Antibody design against large ribosomal subunit protein bL12c

Target sequence: MNTKITNIIEDLKSLTLLEAAELIKQIEETFDVDASITSQSQAIVMPTAVDNSNKNEIEEKTEFDIILEEVPAAKKIAILKVVRSITGLGLKEAKALVESAPKMIKDNTNKENSEEIKQQLEEAGAKVSIK

Starting antibody Fv, numbered sequentially along each chain: VH: QVQLQQSRAELARPGASVKMSCKASGYNSTKLLIQWVKQRPGQALEWIGYILTHKGITKNNQKFKDKATLTADKSSSTAYMQLSSLTSDDSAVYYCARSRFLGLYWGQGTTLTVSS VL: DIVLTQSPAILSVTPGDSVSLSCRASQSIGKLLHWYQQRSHESPRLLITYASTLESGIPSRFSGNGSGTDFTLNINSVETEDFGMYFCQQDFSSPYTFGGGTKLEIK

Here is the predicted structure of the unmutated complex.
């Protein structure tokens, strides 16, 4: 048995509810920075709609928008290549989008995809935010 | 869904300045690209510029460079546009709009009347 | 500046008619053209993005096509709520610009 895992479990048992909430927040920030997860949004075929759709008890954020904030001139070509891949726009359209920063480049995507896109753009030299 | 609420109609004298507001509310209202557009009857809509609300970074139509100043208060999720040195040509409806990846969702507009 | 020229300026029709509204750009803008509807005393409403992508919640009687310089908004079987102004807009090049509009009115 891994002693490291056992120690982590014991520490988790000692947390108050407030401390656990803060830990979860920090874990999300840490793994967002350290891990790039490739994920595709997939259309899920749902059964016939349920009439109680008026009750969603969990209001977790499921739609993310990505803003290209800054594009350094020296990095423009590298960023353009990534933007074309992400948006599917033609070359002239993607160039226009990159030159129009700050500009939204993706909306209504999931958390995993938004973080992958952010990482790709930051690795290319862009300044990016996820809303 | 982000909702935009613009400030009330303004009446101003020539030479004065006015500052209009565009308050964003709803889920995910803190990091927006807010655009501003002028509409006068009988004329095409005119793009003024946009602002990235959490950084204050702007992109402006050069035509309005000395007329309109775009600012934002990220703590209140509010974008502002100040119009200076007003003339009768500035009488119009001014819209704020939030940017999508493609296209705009518009606020309700603020009417400015400049009269001597 | 990229000029968008809309025609006709006024289009008078009877409900049930099918119509086409034109927007022509002074230079190629790819497919970066968007269509808005503005009813009397209302703000503009997004109908179509990227020349042809129908916005969520917009009736399927609306459609768009075109690329480069020539774009068309189609309304199949006009309904009474469709009367008003229609604008095209480009966001290919700064400054972003709008067409002069087409007024769709009842005959």
């Amino acid at each position: 048995m891994n002693t490291k895992i056992t120690n982590i479990i014991e520490d988790l048992k000692s947390l108050t509810l407030l401390e656990a909430a803060e830990l979860i927040k920090q874990i999300e920030e840490t793994f967002d920075v350290d891990a790039s997860i490739t994920s595709q949004s997939q259309a899920i075929v749902m059964p016939t709609a349920v009439d109680n759709s008026n009750k969603n008890e969990i209001e977790e954020k499921t739609e993310f928008d990505i803003i290209l904030e800054e594009v350094p001139a020296a990095k423009k070509i590298a960023i353009l290549k990534v933007v074309r891949s992400i948006t599917g726009l033609g070359l002239k359209e993607a160039k226009a989008l990159v030159e129009s920063a700050p500009k939204m480049i993706k909306d209504n995507t999931n958390k995993e995809n938004s973080e992958e896109i952010k990482q790709q753009l930051e690795e290319a030299g862009a300044k990016v935010s996820i809303k | 869904q982000v909702q935009l609420q613009q400030s009330r109609a303004e009446l101003a004298r020539p030479g004065a300045s006015v500052k209009m507001s565009c308050k964003a509310s709803g889920y995910n209202s803190t990091k927006l690209l807010i655009q501003w557009v002028k509409q006068r009857p009988g004329q095409a809509l005119e793009w003024i510029g946009y602002i990235l609300t959490h950084k204050g970074i702007t992109k402006n139509n050069q035509k309005f460079k000395d007329k309109a100043t775009l600012t934002a208060d990220k703590s209140s999720s509010t974008a502002y546009m100040q119009l200076s040195s007003l003339t009768s040509d500035d009488s119009a409806v001014y819209y704020c709009a939030r940017s999508r990846f493609l296209g705009l969702y518009w606020g309700q507009g603020t009417t400015l009347t400049v009269s001597s | 500046d990229i000029v968008l020229t809309q025609s006709p300026a006024i289009l008078s029709v009877t409900p049930g008619d099918s119509v086409s509204l034109s927007c022509r750009a002074s230079q190629s803008i790819g497919k970066l053209l968007h269509w808005y509807q503005q009813r009397s005393h209302e703000s503009p409403r997004l109908l179509i993005t990227y020349a042809s992508t129908l916005e969520s919640g917009i009736p399927s009687r609306f459609s768009g096509n075109g690329s480069g310089t020539d774009f068309t908004l189609n309304i199949n079987s006009v309904e009474t709520e469709d009367f008003g102004m229609y604008f095209c807009q480009q966001d290919f090049s700064s400054p972003y610009t709008f067409g002069g509009g087409t007024k769709l009115e009842i005959k």

All structures and outcomes here are model predictions, so experiments might show different effects on binding.

1. Q: What do heavy-chain N28E and light-chain L32K do to the starting design? A: They are computed to be strongly unfavorable. N28 in CDR-H1 had hydrogen-bonded to target K61, and L32 in CDR-L1 had rested against target E93. The new charges look complementary, but no reliable complex is predicted, so contacts cannot explain the loss.

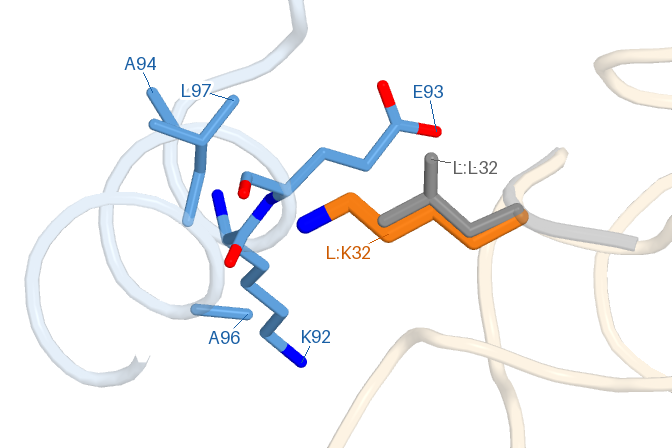
Light-chain L32K overlaid on the earlier pose near target K92, E93 and A96, with the old side chain gray, the new orange and the target blue. Throughout, dashed lines are the polar contacts of just the one model drawn; the description keeps to bonds found in a majority of the models.

2. Q: How do heavy-chain L52Y and light-chain S94R fare? A: The pair is computed to be strongly favorable and is carried forward. In CDR-H2, tyrosine keeps leucine's packing on target I67, E69 and P102 and adds hydrogen bonds to E69 and S129. In CDR-L3, arginine reaches the backbone of target S100, where serine made no lasting contact. Either may contribute.

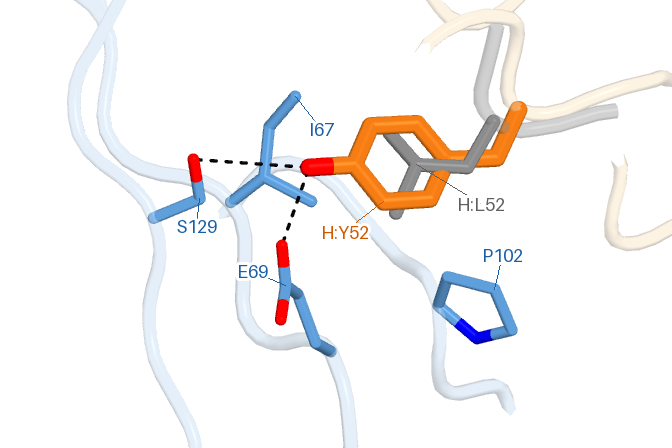
Heavy-chain L52Y with target I67, E69, P102 and S129.

3. Q: What follows from heavy-chain K55Y and R100M? A: Against the best design so far, they are computed to be strongly unfavorable. K55 in CDR-H2 had formed a salt bridge with target E69, and R100 in CDR-H3 with target D107. Removing these positive charges may be responsible, but no dependable pose emerges.

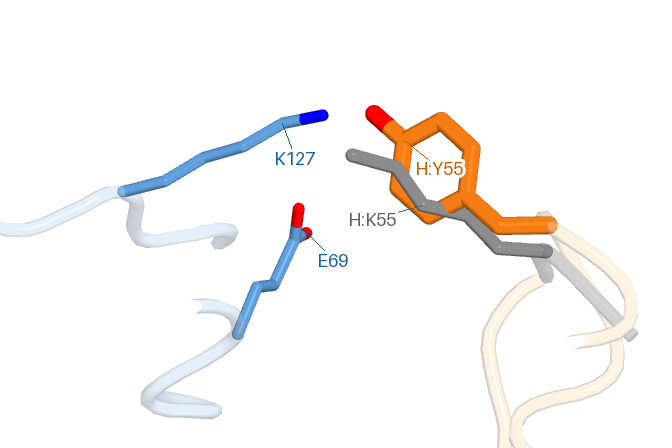
Heavy-chain K55Y with target E69 and K127.

4. Q: What about heavy-chain T30I and Y50Q? A: This design is computed to be favorable and becomes the best so far. Position 30 in CDR-H1, previously without a stable contact, now hydrogen-bonds to target K131 through its backbone. Glutamine in CDR-H2 keeps tyrosine's bond to the target P102 backbone but drops that to S100. The gain cannot be assigned to either mutation alone.

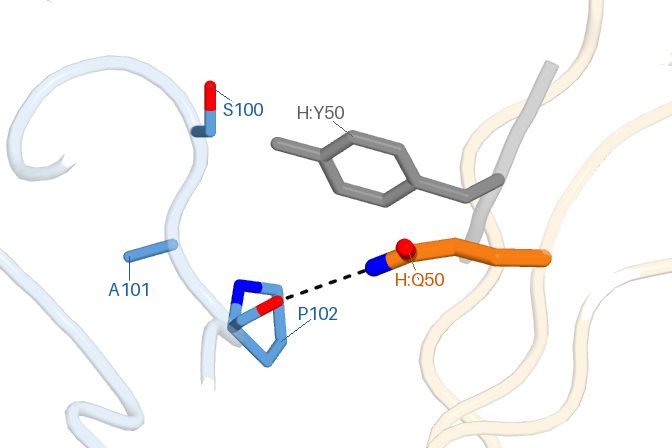
Heavy-chain Y50Q with target S100, A101 and P102.

5. Q: What happens with heavy-chain N28F and light-chain Y50I? A: The result is computed to be strongly unfavorable. Phenylalanine lacks the amide with which N28 bonded to target K61 and D65. Isoleucine in CDR-L2 loses tyrosine's hydrogen bond to target E93 and only grazes L89. The pose shifts, plausibly because these polar anchors are gone.

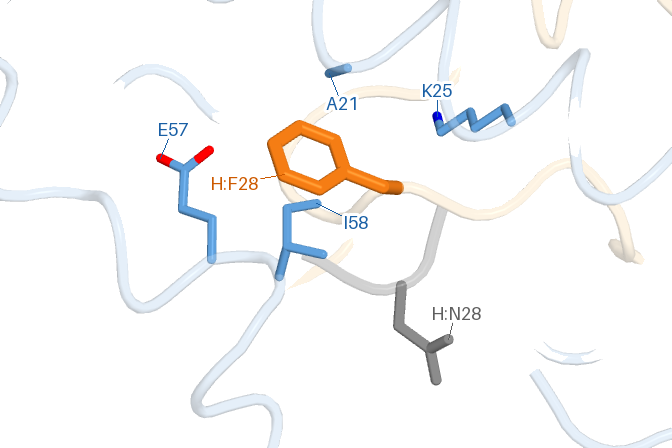
Heavy-chain N28F near target A21 and K25, with the old binder overlaid on the new pose.

6. Q: How do heavy-chain Y52I and K55S compare? A: They are computed to be strongly unfavorable. Isoleucine still packs on target E69 and P102, but loses I67 and the hydrogen bond to E69. Serine gives up lysine's salt bridge to that same glutamate, probably leaving it short of polar partners.

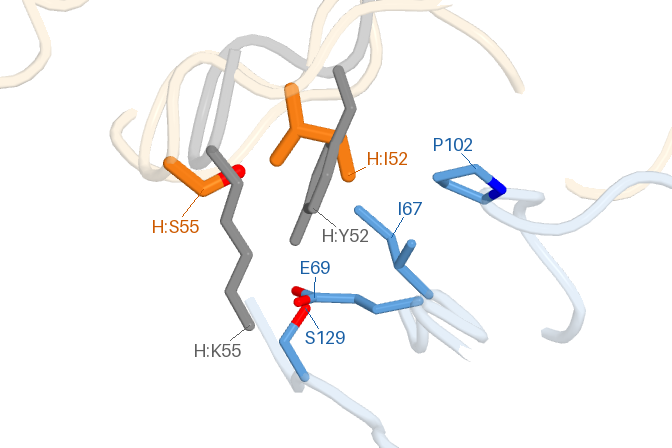
Heavy-chain Y52I and K55S with target I67, E69 and P102.

7. Q: What comes of heavy-chain Y27L and R100P? A: The computed effect is strongly unfavorable, with no trustworthy pose. Y27 in CDR-H1 had only brushed target K61, T62 and E63, whereas R100 had paired with target D107. Proline removes that charge and constrains the loop, making it the likelier cause.

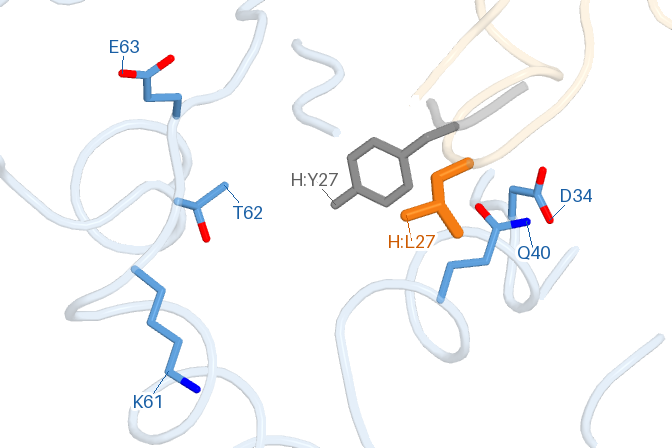
Heavy-chain Y27L with target K61, T62 and E63.

8. Q: What do light-chain L32I and Y96P change? A: They are computed to be about neutral and are not kept. Isoleucine lies against target E93 as leucine did. Y96 in CDR-L3 had only faint contact with target S100 and K103, so proline's lack of contact seems to cost little.

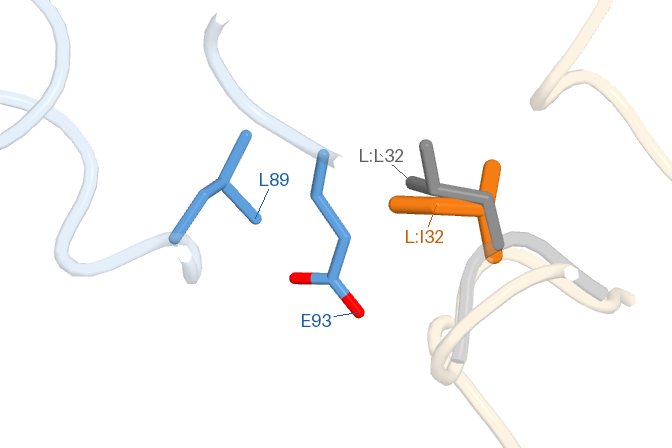
Light-chain L32I with target L89 and E93.

9. Q: How do heavy-chain L33F and Y52E fare? A: This combination is computed to be strongly unfavorable. Phenylalanine in CDR-H1 keeps target P102 and K103 but trades M104 for I67. Glutamate loses tyrosine's hydrogen bond to target E69 and puts a negative charge beside it, so repulsion is a plausible contributor.

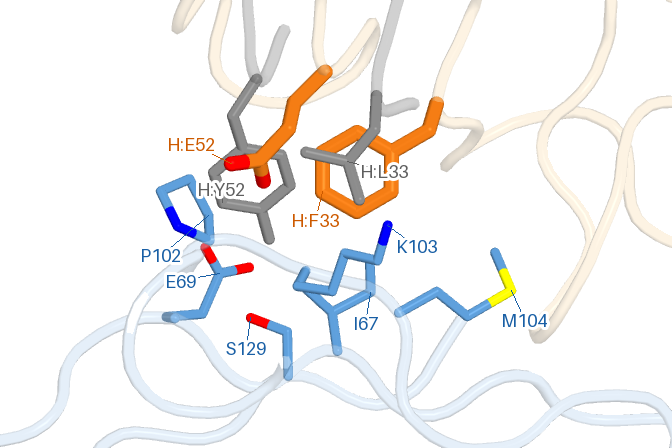
Heavy-chain L33F and Y52E with target I67, E69, P102 and M104.

10. Q: What if heavy-chain Y52L and light-chain R94S restore the starting residues? A: The reversal is computed to be unfavorable. Leucine packs on target I67 and E69 without hydrogen bonding, serine loses arginine's hold on target S100, and the pose moves. This supports the value of the pair without separating its members.

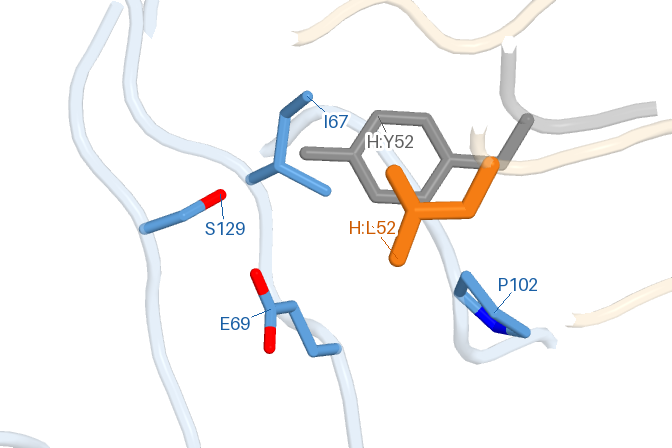
Heavy-chain Y52L with target I67, E69 and P102.

11. Q: What do heavy-chain S99I and light-chain R94N bring? A: Together they are computed to be strongly unfavorable. Isoleucine in CDR-H3 packs on target K103, where serine had skimmed M104, but nearby heavy-chain F101 loses M104. Asparagine, perhaps too short, gives up arginine's bond to the target S100 backbone.

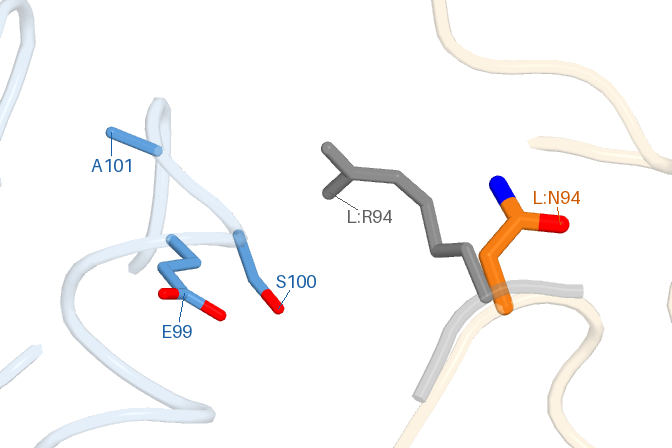
Light-chain R94N with target E99, S100 and A101.

12. Q: What about heavy-chain L32H with light-chain L32I? A: The outcome is computed to be unfavorable. Histidine in CDR-H1 hydrogen-bonds to target K131, which leucine scarcely touched, but the pose shifts. Isoleucine preserves packing on target E93 and was tolerated in design 8, so suspicion falls on histidine despite its new bond.

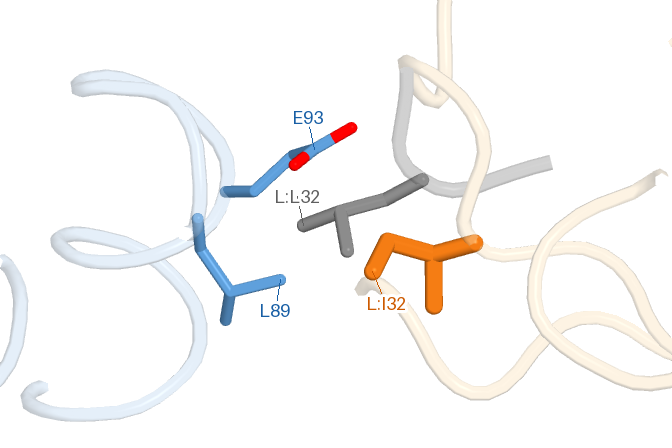
Light-chain L32I with target L89 and E93.

13. Q: What follows from heavy-chain R98Q and light-chain Y96L? A: Computed to be favorable, this becomes the best design so far. Arginine in CDR-H3 had no stable contact, and glutamine just grazes target K131. Leucine loses tyrosine's faint contacts with target S100 and K103. The benefit may be indirect, since heavy-chain R100 gains a salt bridge to target D65 and packing on M104.

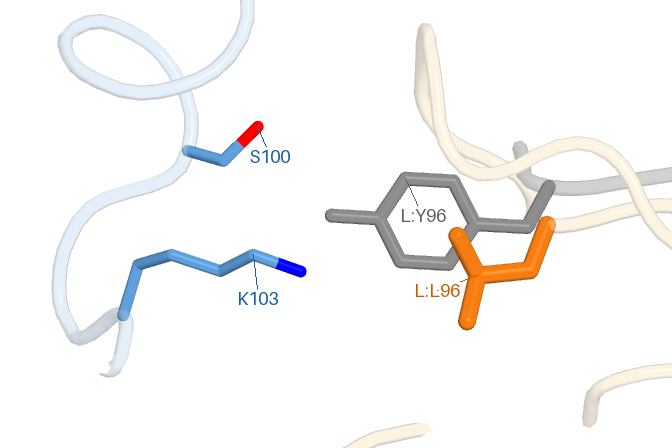
Light-chain Y96L with target S100 and K103.

14. Q: How do light-chain G30K and R94I fare? A: They are computed to be strongly unfavorable, and no convincing complex forms. G30 in CDR-L1 had sat at the fringe of target E93, where a long side chain might not fit. Isoleucine cannot supply arginine's hydrogen bond to target S100. The cause remains uncertain.

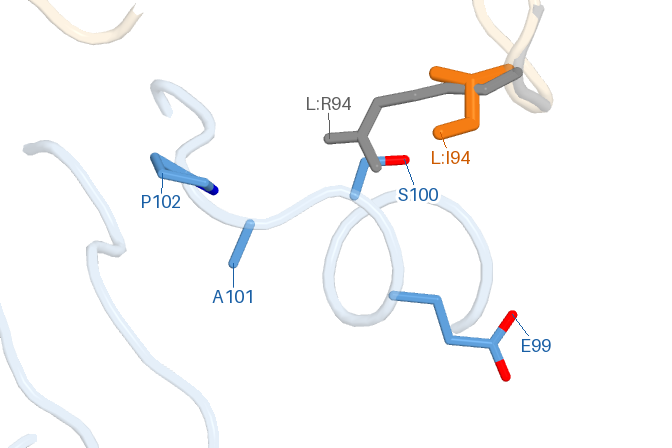
Light-chain R94I overlaid on the earlier pose near target E99, S100 and A101.

15. Q: What do heavy-chain N28D and L32T do? A: The pair is computed to be unfavorable. Aspartate forms a salt bridge with target K61 but loses asparagine's bonds to D65 and K131. Threonine, like leucine, hardly meets K131. An amide that both donates and accepts hydrogen bonds probably suits this patch of mixed charges better.

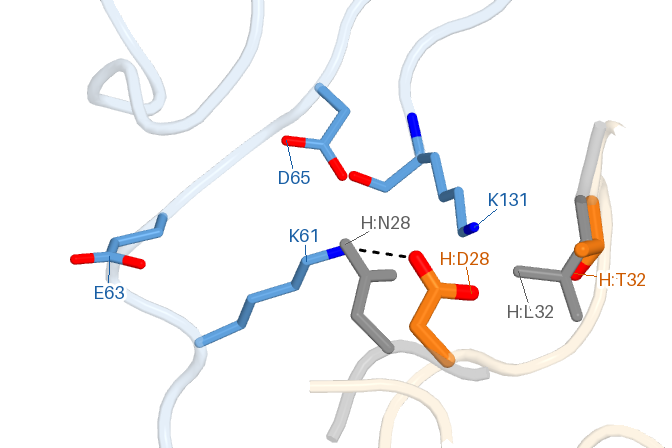
Heavy-chain N28D and L32T with target K61, D65 and K131.

16. Q: What happens with heavy-chain K55L and light-chain F92I? A: The design is computed to be essentially neutral and is not adopted. Leucine keeps packing on target E69, losing the salt bridge but also the like charge near target K127, effects that may offset. Isoleucine in CDR-L3 retains target K92 but loses A96.

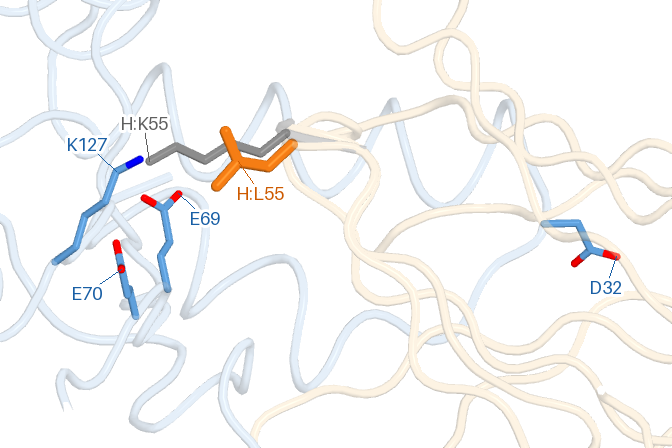
Heavy-chain K55L with target E69 and K127.

17. Q: How do heavy-chain K55R and I57W compare? A: The computed effect is about neutral, so neither is kept. Arginine retains the salt bridge to target E69 and adds D32. Tryptophan in CDR-H2 extends packing from target P102 to E69 and E70. Heavy-chain Q50 loses its bond to P102, which may cancel these gains.

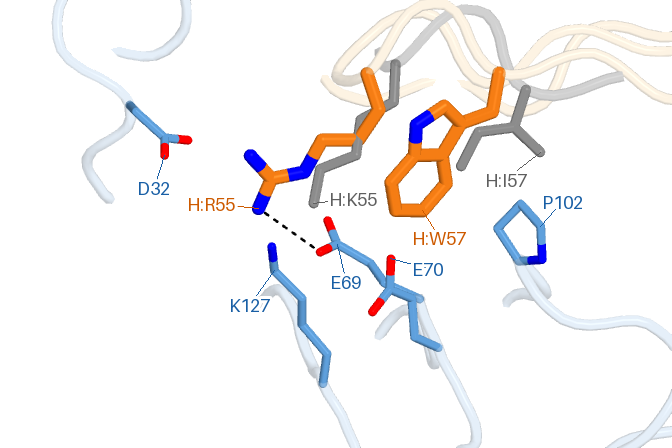
Heavy-chain K55R and I57W with target D32, E69, E70 and P102.

Design 13 is the best overall and is computed to be strongly favorable relative to the start. It carries heavy-chain T30I, Y50Q, L52Y and R98Q with light-chain S94R and Y96L.

Final sequence: VH: QVQLQQSRAELARPGASVKMSCKASGYNSIKLLIQWVKQRPGQALEWIGQIYTHKGITKNNQKFKDKATLTADKSSSTAYMQLSSLTSDDSAVYYCAQSRFLGLYWGQGTTLTVSS VL: DIVLTQSPAILSVTPGDSVSLSCRASQSIGKLLHWYQQRSHESPRLLITYASTLESGIPSRFSGNGSGTDFTLNINSVETEDFGMYFCQQDFSRPLTFGGGTKLEIK

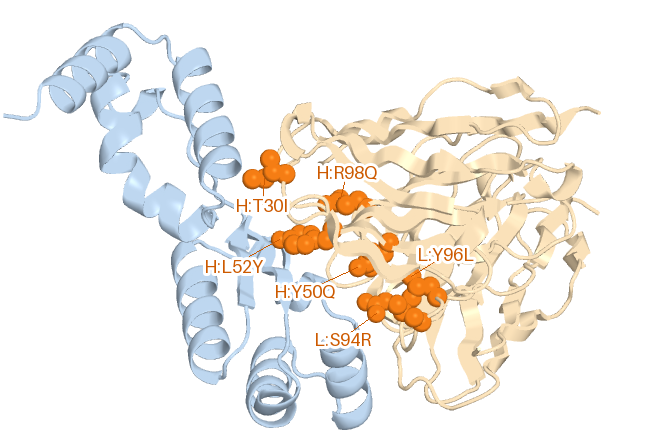
The whole final complex, with the target pale blue, the binder pale orange and the changed side chains as orange spheres.

What does this target want? The predictions favor heavy-chain tyrosine at 52, packing on target I67 and P102 while bonding to E69, and light-chain arginine at 94, reaching the target S100 backbone. They also favor heavy-chain asparagine at 28, among target K61, D65 and K131, and heavy-chain arginine at 100, pairing with target D65 and D107. Hydrophobic heavy-chain L33 and F101 cover the area around target M104, while light-chain Y50 bonds to target E93 and light-chain D91 pairs with target K103.

Heavy-chain 55 accepts leucine or arginine in the combinations tried, and light-chain 96 needs no aromatic ring. The predictions argue against an acid at heavy-chain 28 or 52, losing the charge at heavy-chain 100, and shortening light-chain 94. Because every mutation was tested with a partner, these preferences for individual positions remain inferences.